# Reading a minibinder's interface with transketolase

The target is a transketolase from Protostomia, possibly a single domain of it: MVHVVRSSPSDSVTIIGSCVTLVEALKAADDLAAQDINVRVIDPFTIKPLDVETILQNARDTNGLVITVEDHYPEGGIGEAVAAGLSEYPDIRIKRLAVREVPRSGKPAELMDKYGISASSIKKAVSQMVSLG

The starting binder: MTKLEILREAVRLQRRYRRAVRLWLRSAFRDGLSKAPRVQRLHERFLDAFFAFRNQMFYVVEKYGEAAIDEVNRIDAQ

Predicted structure:
Amino acid sequence: MVHVVRSSPSDSVTIIGSCVTLVEALKAADDLAAQDINVRVIDPFTIKPLDVETILQNARDTNGLVITVEDHYPEGGIGEAVAAGLSEYPDIRIKRLAVREVPRSGKPAELMDKYGISASSIKKAVSQMVSLG
Amino acid sequence: MTKLEILREAVRLQRRYRRAVRLWLRSAFRDGLSKAPRVQRLHERFLDAFFAFRNQMFYVVEKYGEAAIDEVNRIDAQ
Repeated sequence: MVHVVRSSPSDSVTIIGSCVTLVEALKAADDLAAQDINVRVIDPFTIKPLDVETILQNARDTNGLVITVEDHYPEGGIGEAVAAGLSEYPDIRIKRLAVREVPRSGKPAELMDKYGISASSIKKAVSQMVSLG
Repeated sequence: MTKLEILREAVRLQRRYRRAVRLWLRSAFRDGLSKAPRVQRLHERFLDAFFAFRNQMFYVVEKYGEAAIDEVNRIDAQ
């Protein structure tokens, strides 16, 4: 059961995140709204099974643009599940933000940036997708 | 420390992390996002809880293997 946590009638991108990445996505959405860029934020709640129908509809409502944000542990697999569920729909473009390395030290906010899943990382991804679109 | 004590610490940290997510979400919806001092303080605590839990789980997996993740979840379900 998908939860649309933030939405507006003019959303440009759908961002999908859970737990820590939901928190970062909401912070990014707030910052982007100050720049007149509206984004939709969805908590998938579960990926087994993924609510593909609802995600597809929201993706289409937002120019077919989707960003998934996940940490590998403990909540991984969002990007893979969304990509698999939406693979048949050529009008959907998905950008996956996921932990690539495991840095061993640093302040928590700096580690989120190094992981590529921070609010700042999400903002950059949204800006890139919107400017290309 | 015994294996069980190490696993129970992971459960404690997992519960603390889940609670921190809920508190941040509730405060952000009530008090507004990003700039409210209370919301920012809760975000800092939330990140601390996330990394504390994540670090303990790395230790659990390093010492006992990935099967121990299921053991942590089983204890947490009790």

Every structure and every effect on binding described here is computed, not measured.

## The binder's second helix

Is the target predicted to be bound less tightly after F51S and F53D? In the starting design, our parent for this step, Phe51 lies against the target's Pro108, Leu111, Met112 and Tyr115, and Phe53 against its Pro74.

Yes, less tightly. The variant cannot be placed reliably, so its contacts are unknown. Small polar side chains probably cover this nonpolar surface poorly, but the two mutations cannot be judged separately.

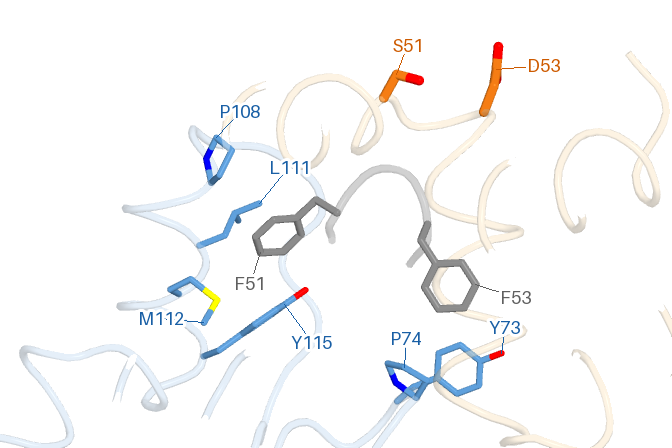
F51S and F53D laid onto the parent's pose, with old side chains gray, new ones orange, and the target's Pro74, Pro108, Leu111, Met112 and Tyr115 blue. In every panel, a dashed line is a polar contact in that particular model; the text follows the consensus of the predictions, so the two can differ.

Could L47A, which shortens a leucine touching the target's Pro108 and Met112, weaken the modelled interaction?

Yes, it likely does, and the parent stays. No dependable pose emerges, but alanine's methyl group is presumably too short to reach that hydrophobic patch.

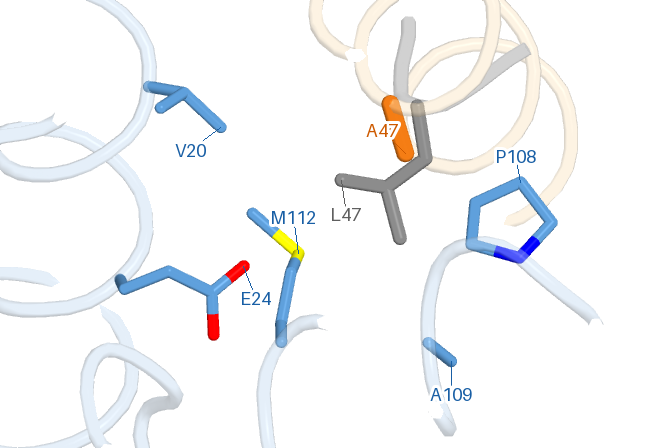
L47A beside the target's Pro108, Ala109 and Met112.

Is L47F together with F53D favourable or unfavourable for binding? These mutations replace the same leucine and the ring resting on the target's Pro74.

Unfavourable, by prediction, and the variant's placement is uncertain. Phenylalanine may crowd a space that fits leucine, or aspartate may be a poor partner for proline. F53D has now appeared twice, but never alone, so its share is unknown.

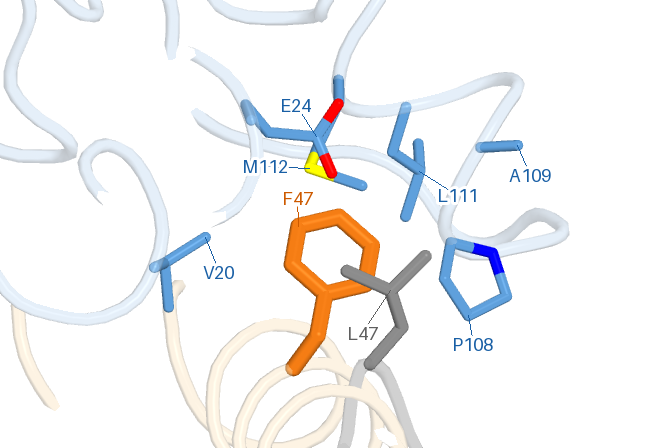
L47F among the target's Pro108, Leu111 and Met112.

Does R54Q make a weaker binder, given that the parent's Arg54 lies against the target's Tyr115 and hydrogen-bonds to it?

Yes, it is predicted to be weaker. There is no trustworthy pose to inspect. Glutamine can still form hydrogen bonds, so the loss may reflect arginine's longer reach or its positive charge.

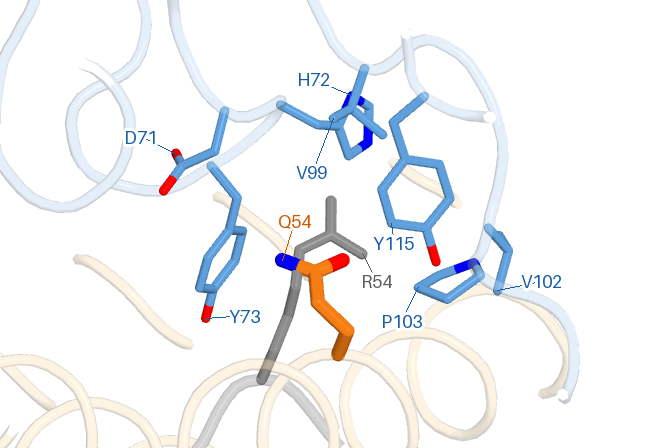
R54Q near the target's Asp71, Tyr73 and Tyr115.

Is a variant with R54I and M57F worth synthesizing, judging by its predicted binding? It replaces that arginine along with Met57, which only grazes the target's Tyr73.

No, it is expected to bind worse, and its contacts are unresolved. Isoleucine offers neither charge nor a side-chain hydrogen bond, which fits the previous step, although the bulkier residue at 57 could also contribute.

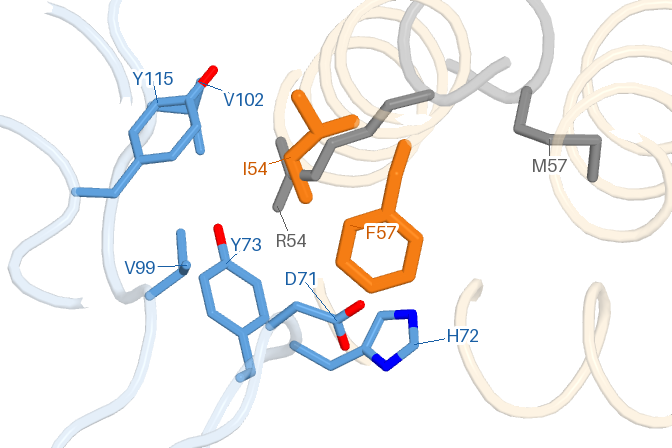
R54I and M57F with the target's Asp71, Tyr73 and Tyr115.

## The loop after the first helix

Is the L33P variant worse at binding than the parent, whose Leu33 leans on the target's Asp30?

Yes, it is computed to be worse. Without a reliable pose we can only infer why: proline restricts the backbone and removes its amide hydrogen, which may force this loop into an unsuitable shape.

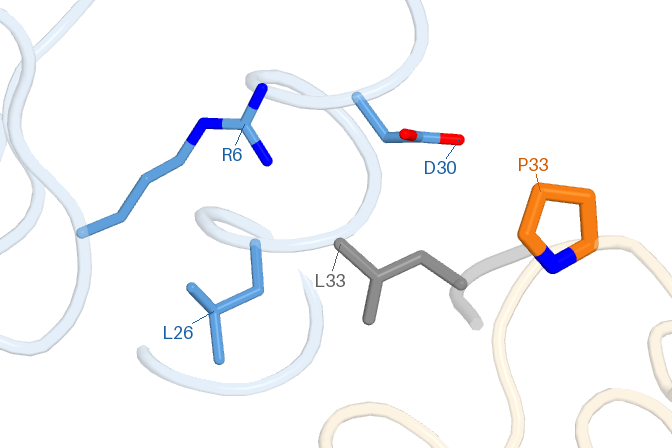
L33P laid onto the parent's pose, near the target's Arg6, Leu26 and Asp30.

## Facing the target's Asp71 and Tyr73

Will the target be held less tightly after F50L? The binder's Phe50 sits against the target's Val20 and Asp71.

Yes, far less tightly in the prediction, and no convincing pose is found. Leucine is still hydrophobic, so greasiness alone seems insufficient here. The site probably favours the flat shape of an aromatic ring.

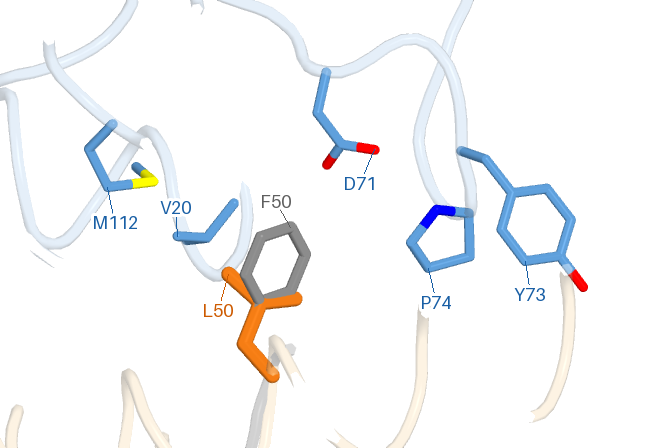
F50L laid onto the parent's pose, among the target's Val20, Asp71 and Met112.

Could M57D weaken the computed interaction, when the binder's Met57 merely brushes the target's Tyr73?

Yes, it likely weakens it, so the starting design remains the parent. The old contact explains little, and the new ones are undetermined. One possibility is that aspartate pays a price for shedding water near the interface.

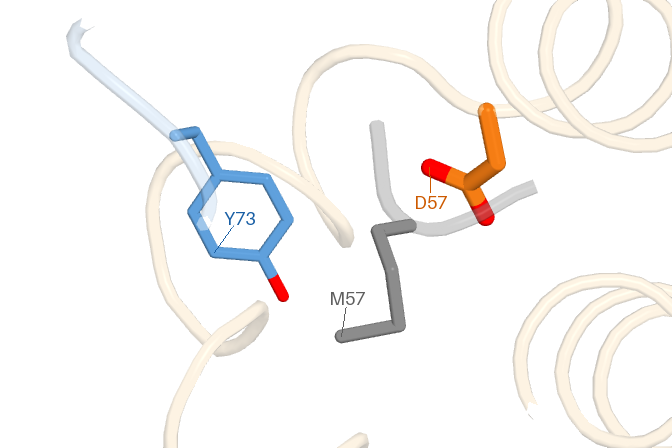
M57D laid onto the parent's pose, beside the target's Tyr73.

## The end of the first helix

Is A28Y favourable or unfavourable for binding? The binder's Ala28 has no lasting contact with the target.

Favourable, by a large predicted margin, and this variant becomes the parent. Tyr28 lies against the target's Leu26 and Asp30 and hydrogen-bonds to its Arg6 and Asp30. The ring probably fills space that alanine leaves empty while carrying a hydroxyl to polar partners.

Nearby, the binder's Ser34 gains contact with the target's Lys27 and a backbone hydrogen bond to its Asp30, and the binder's Lys35 forms a salt bridge with the target's Asp31. Farther off, the binder's Arg54 loses its hydrogen bond to Tyr115.

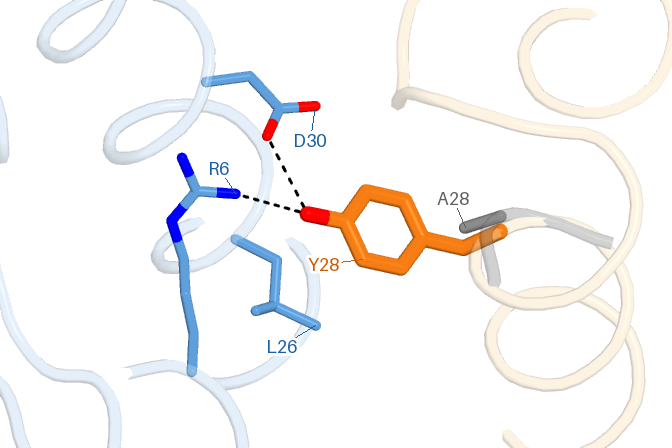
A28Y with the target's Arg6, Leu26 and Asp30.

## Across the helical face

Does F58N make a weaker binder? In the new parent, Phe58 makes no consistent contact with the target.

No, predicted binding is about the same, and the mutation is not kept. Asn58 hydrogen-bonds to the target's Tyr73. The binder's Arg54 also meets Tyr73 and regains its bond to Tyr115, while its Glu66 bonds to the target's His72. New hydrogen bonds need not add predicted affinity, perhaps because they replace similar bonds to water.

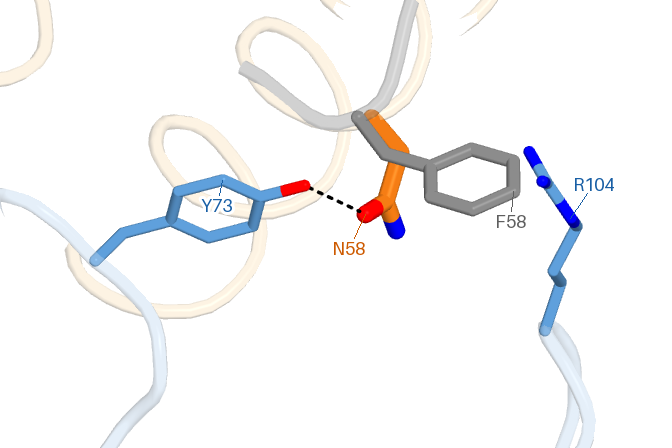
F58N near the target's Tyr73 and Arg104.

Is a variant with W24Y and E66L predicted to bind more tightly, and so worth making? The binder's Trp24 spans the target's Val23, Leu26 and Lys27, whereas Glu66, on the binder's third helix, has no regular partner on the target.

No, it is predicted to bind worse. Tyr24 reaches only Val23, and Leu66 makes no stable contact. The smaller ring's reduced coverage is the likelier cause, though this step does not isolate it.

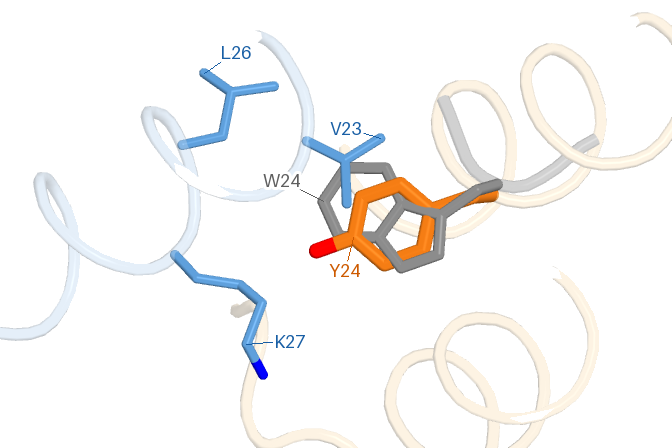
W24Y against the target's Val23, Leu26 and Lys27.

Is a variant with F50Y and F58D worse at binding than the parent? There, Phe50 touches the target's Val20, Asp71 and Met112, and Phe58 still lacks a steady partner.

No, it is predicted to be better, and both mutations are carried forward. Tyr50 keeps the ring's contacts and adds a hydrogen bond to Asp71. Asp58 hydrogen-bonds to the target's Tyr73 and forms a salt bridge with its Arg104. The binder's Gln14 now meets the target's Pro74, and its Arg54 touches Tyr73 and bonds to Tyr115. Either the added hydroxyl or the matched charge could explain the gain, or both.

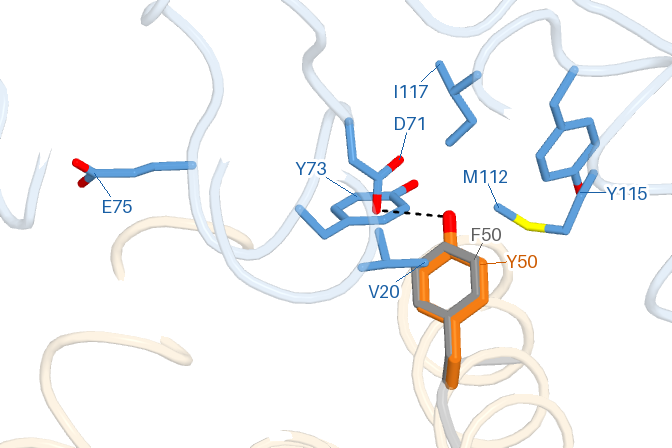
F50Y among the target's Val20, Asp71 and Met112.

## The loop beside the target's Asp30

Will the target be bound less tightly after L33G? In this parent, Leu33 only skims the target's Asp30.

No, more tightly according to the prediction, and Gly33 joins the parent. It too scarcely reaches Asp30, and the binder's Ile69 loses contact with the target's His72, so contacts do not explain the gain. Glycine permits backbone angles that other residues resist and may let the loop relax, which would also fit the loss with rigid proline.

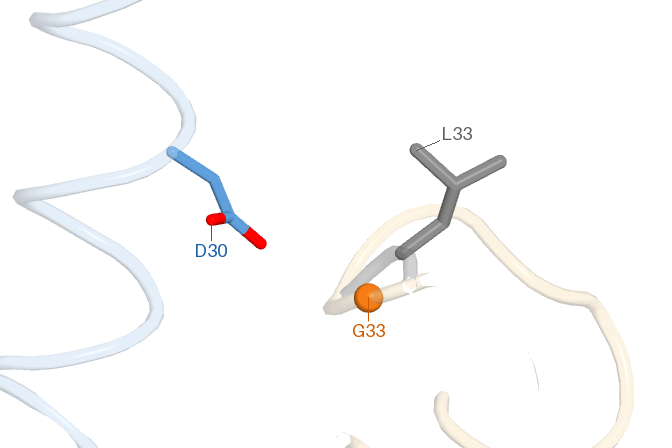
L33G beside the target's Asp30.

## Along the target helix from Val20 to Lys27

Could F46Y weaken the predicted interaction? The binder's Phe46 rests on the target's Val20 and Val23.

Yes, it likely does. Tyr46 keeps those contacts and hydrogen-bonds to the target's Glu24, but the binder's His43 loses its own bond to Glu24, and its Ser34 no longer packs against Asp30. The hydroxyl may simply compete for a partner that is already engaged.

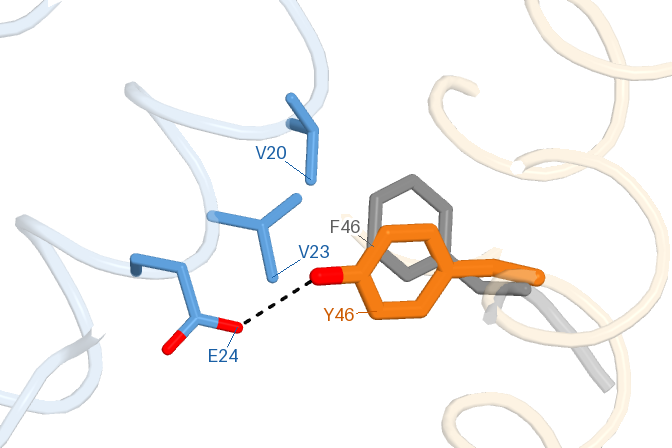
F46Y with the target's Val20, Val23 and Glu24.

Is H43Y together with Y50H favourable or unfavourable? The binder's His43 hydrogen-bonds to the target's Glu24 and Lys27 and leans on the latter. Its Tyr50 touches the target's Val20, Asp71 and Met112 and bonds to Asp71.

Neither; the pair is predicted to be about neutral, and the parent stays. Tyr43 keeps the histidine's contacts and adds packing against the target's Val23 and Glu24, while His50 retains only Val20. A gain at 43 may offset a loss at 50, but neither is tested alone.

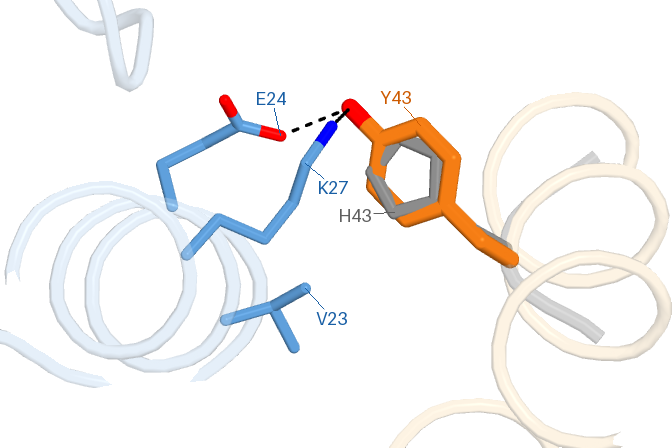
H43Y near the target's Val23, Glu24 and Lys27.

Does Y17V make a weaker binder? Tyr17, on the binder's first helix, covers the target's Cys19 and Val20 and hydrogen-bonds to the Val20 backbone.

No, computed binding is essentially unchanged, and the parent is retained. Val17 hardly reaches Val20. The binder's Val21 and Phe46 gain contact with the target's Val23 and Met112 respectively, while its Leu47 leaves Pro108 and Met112. This repacking may compensate, or the tyrosine may contribute less than its contacts suggest.

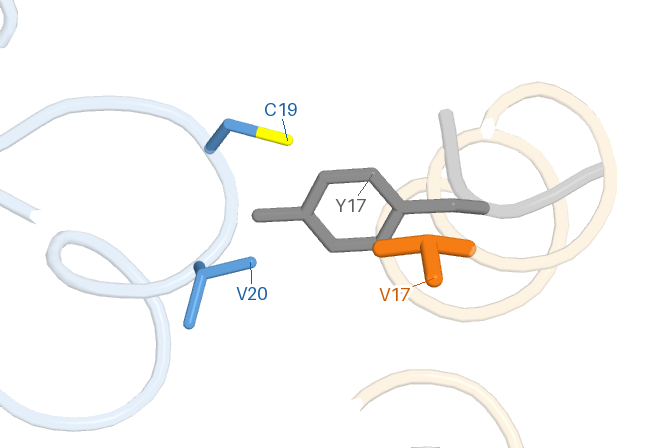
Y17V beside the target's Cys19 and Val20.

## The whole interface

The best design of the series carries A28Y, L33G, F50Y and F58D. Its interface is modelled with confidence, and it is predicted to bind far better than the start.

Its sequence: MTKLEILREAVRLQRRYRRAVRLWLRSYFRDGGSKAPRVQRLHERFLDAYFAFRNQMDYVVEKYGEAAIDEVNRIDAQ

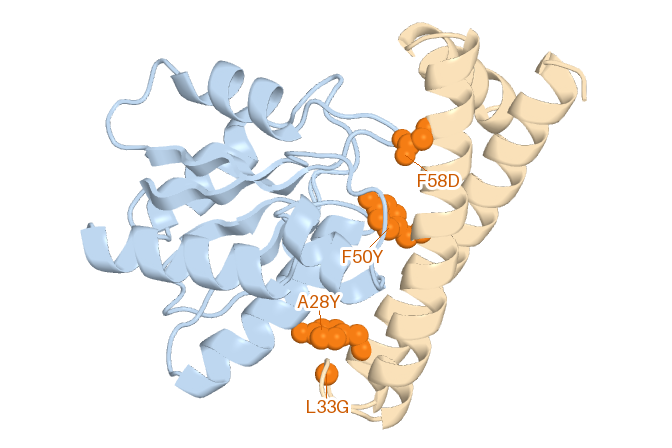
The final complex, with the target pale blue, the binder pale orange, and side chains that differ from the start as orange spheres.

What, then, does this target want from a binder? On the first helix, the predictions favour large aromatics: tyrosine at 28, reaching the target's Arg6, Leu26 and Asp30, and probably tryptophan at 24. In the following loop they favour glycine at 33, with Ser34 and Lys35 meeting the target's Asp30 and Asp31.

On the second helix they favour phenylalanine at 46, leucine at 47, an aromatic ring at 50 and arginine at 54, which forms a salt bridge with the target's Asp71 in the final model. Tyr50 and Asp58 are supported as a pair, although the Asp58 salt bridge does not persist in that model. The case for keeping Phe51 and Phe53 likewise rests on combined mutations.

The predictions argue against proline at 33, a hydroxyl on the ring at 46, alanine at 47, leucine at 50, glutamine at 54 and aspartate at 57. Overall, they favour keeping the target's nonpolar patches covered and adding polar groups where these do not compete for an existing partner.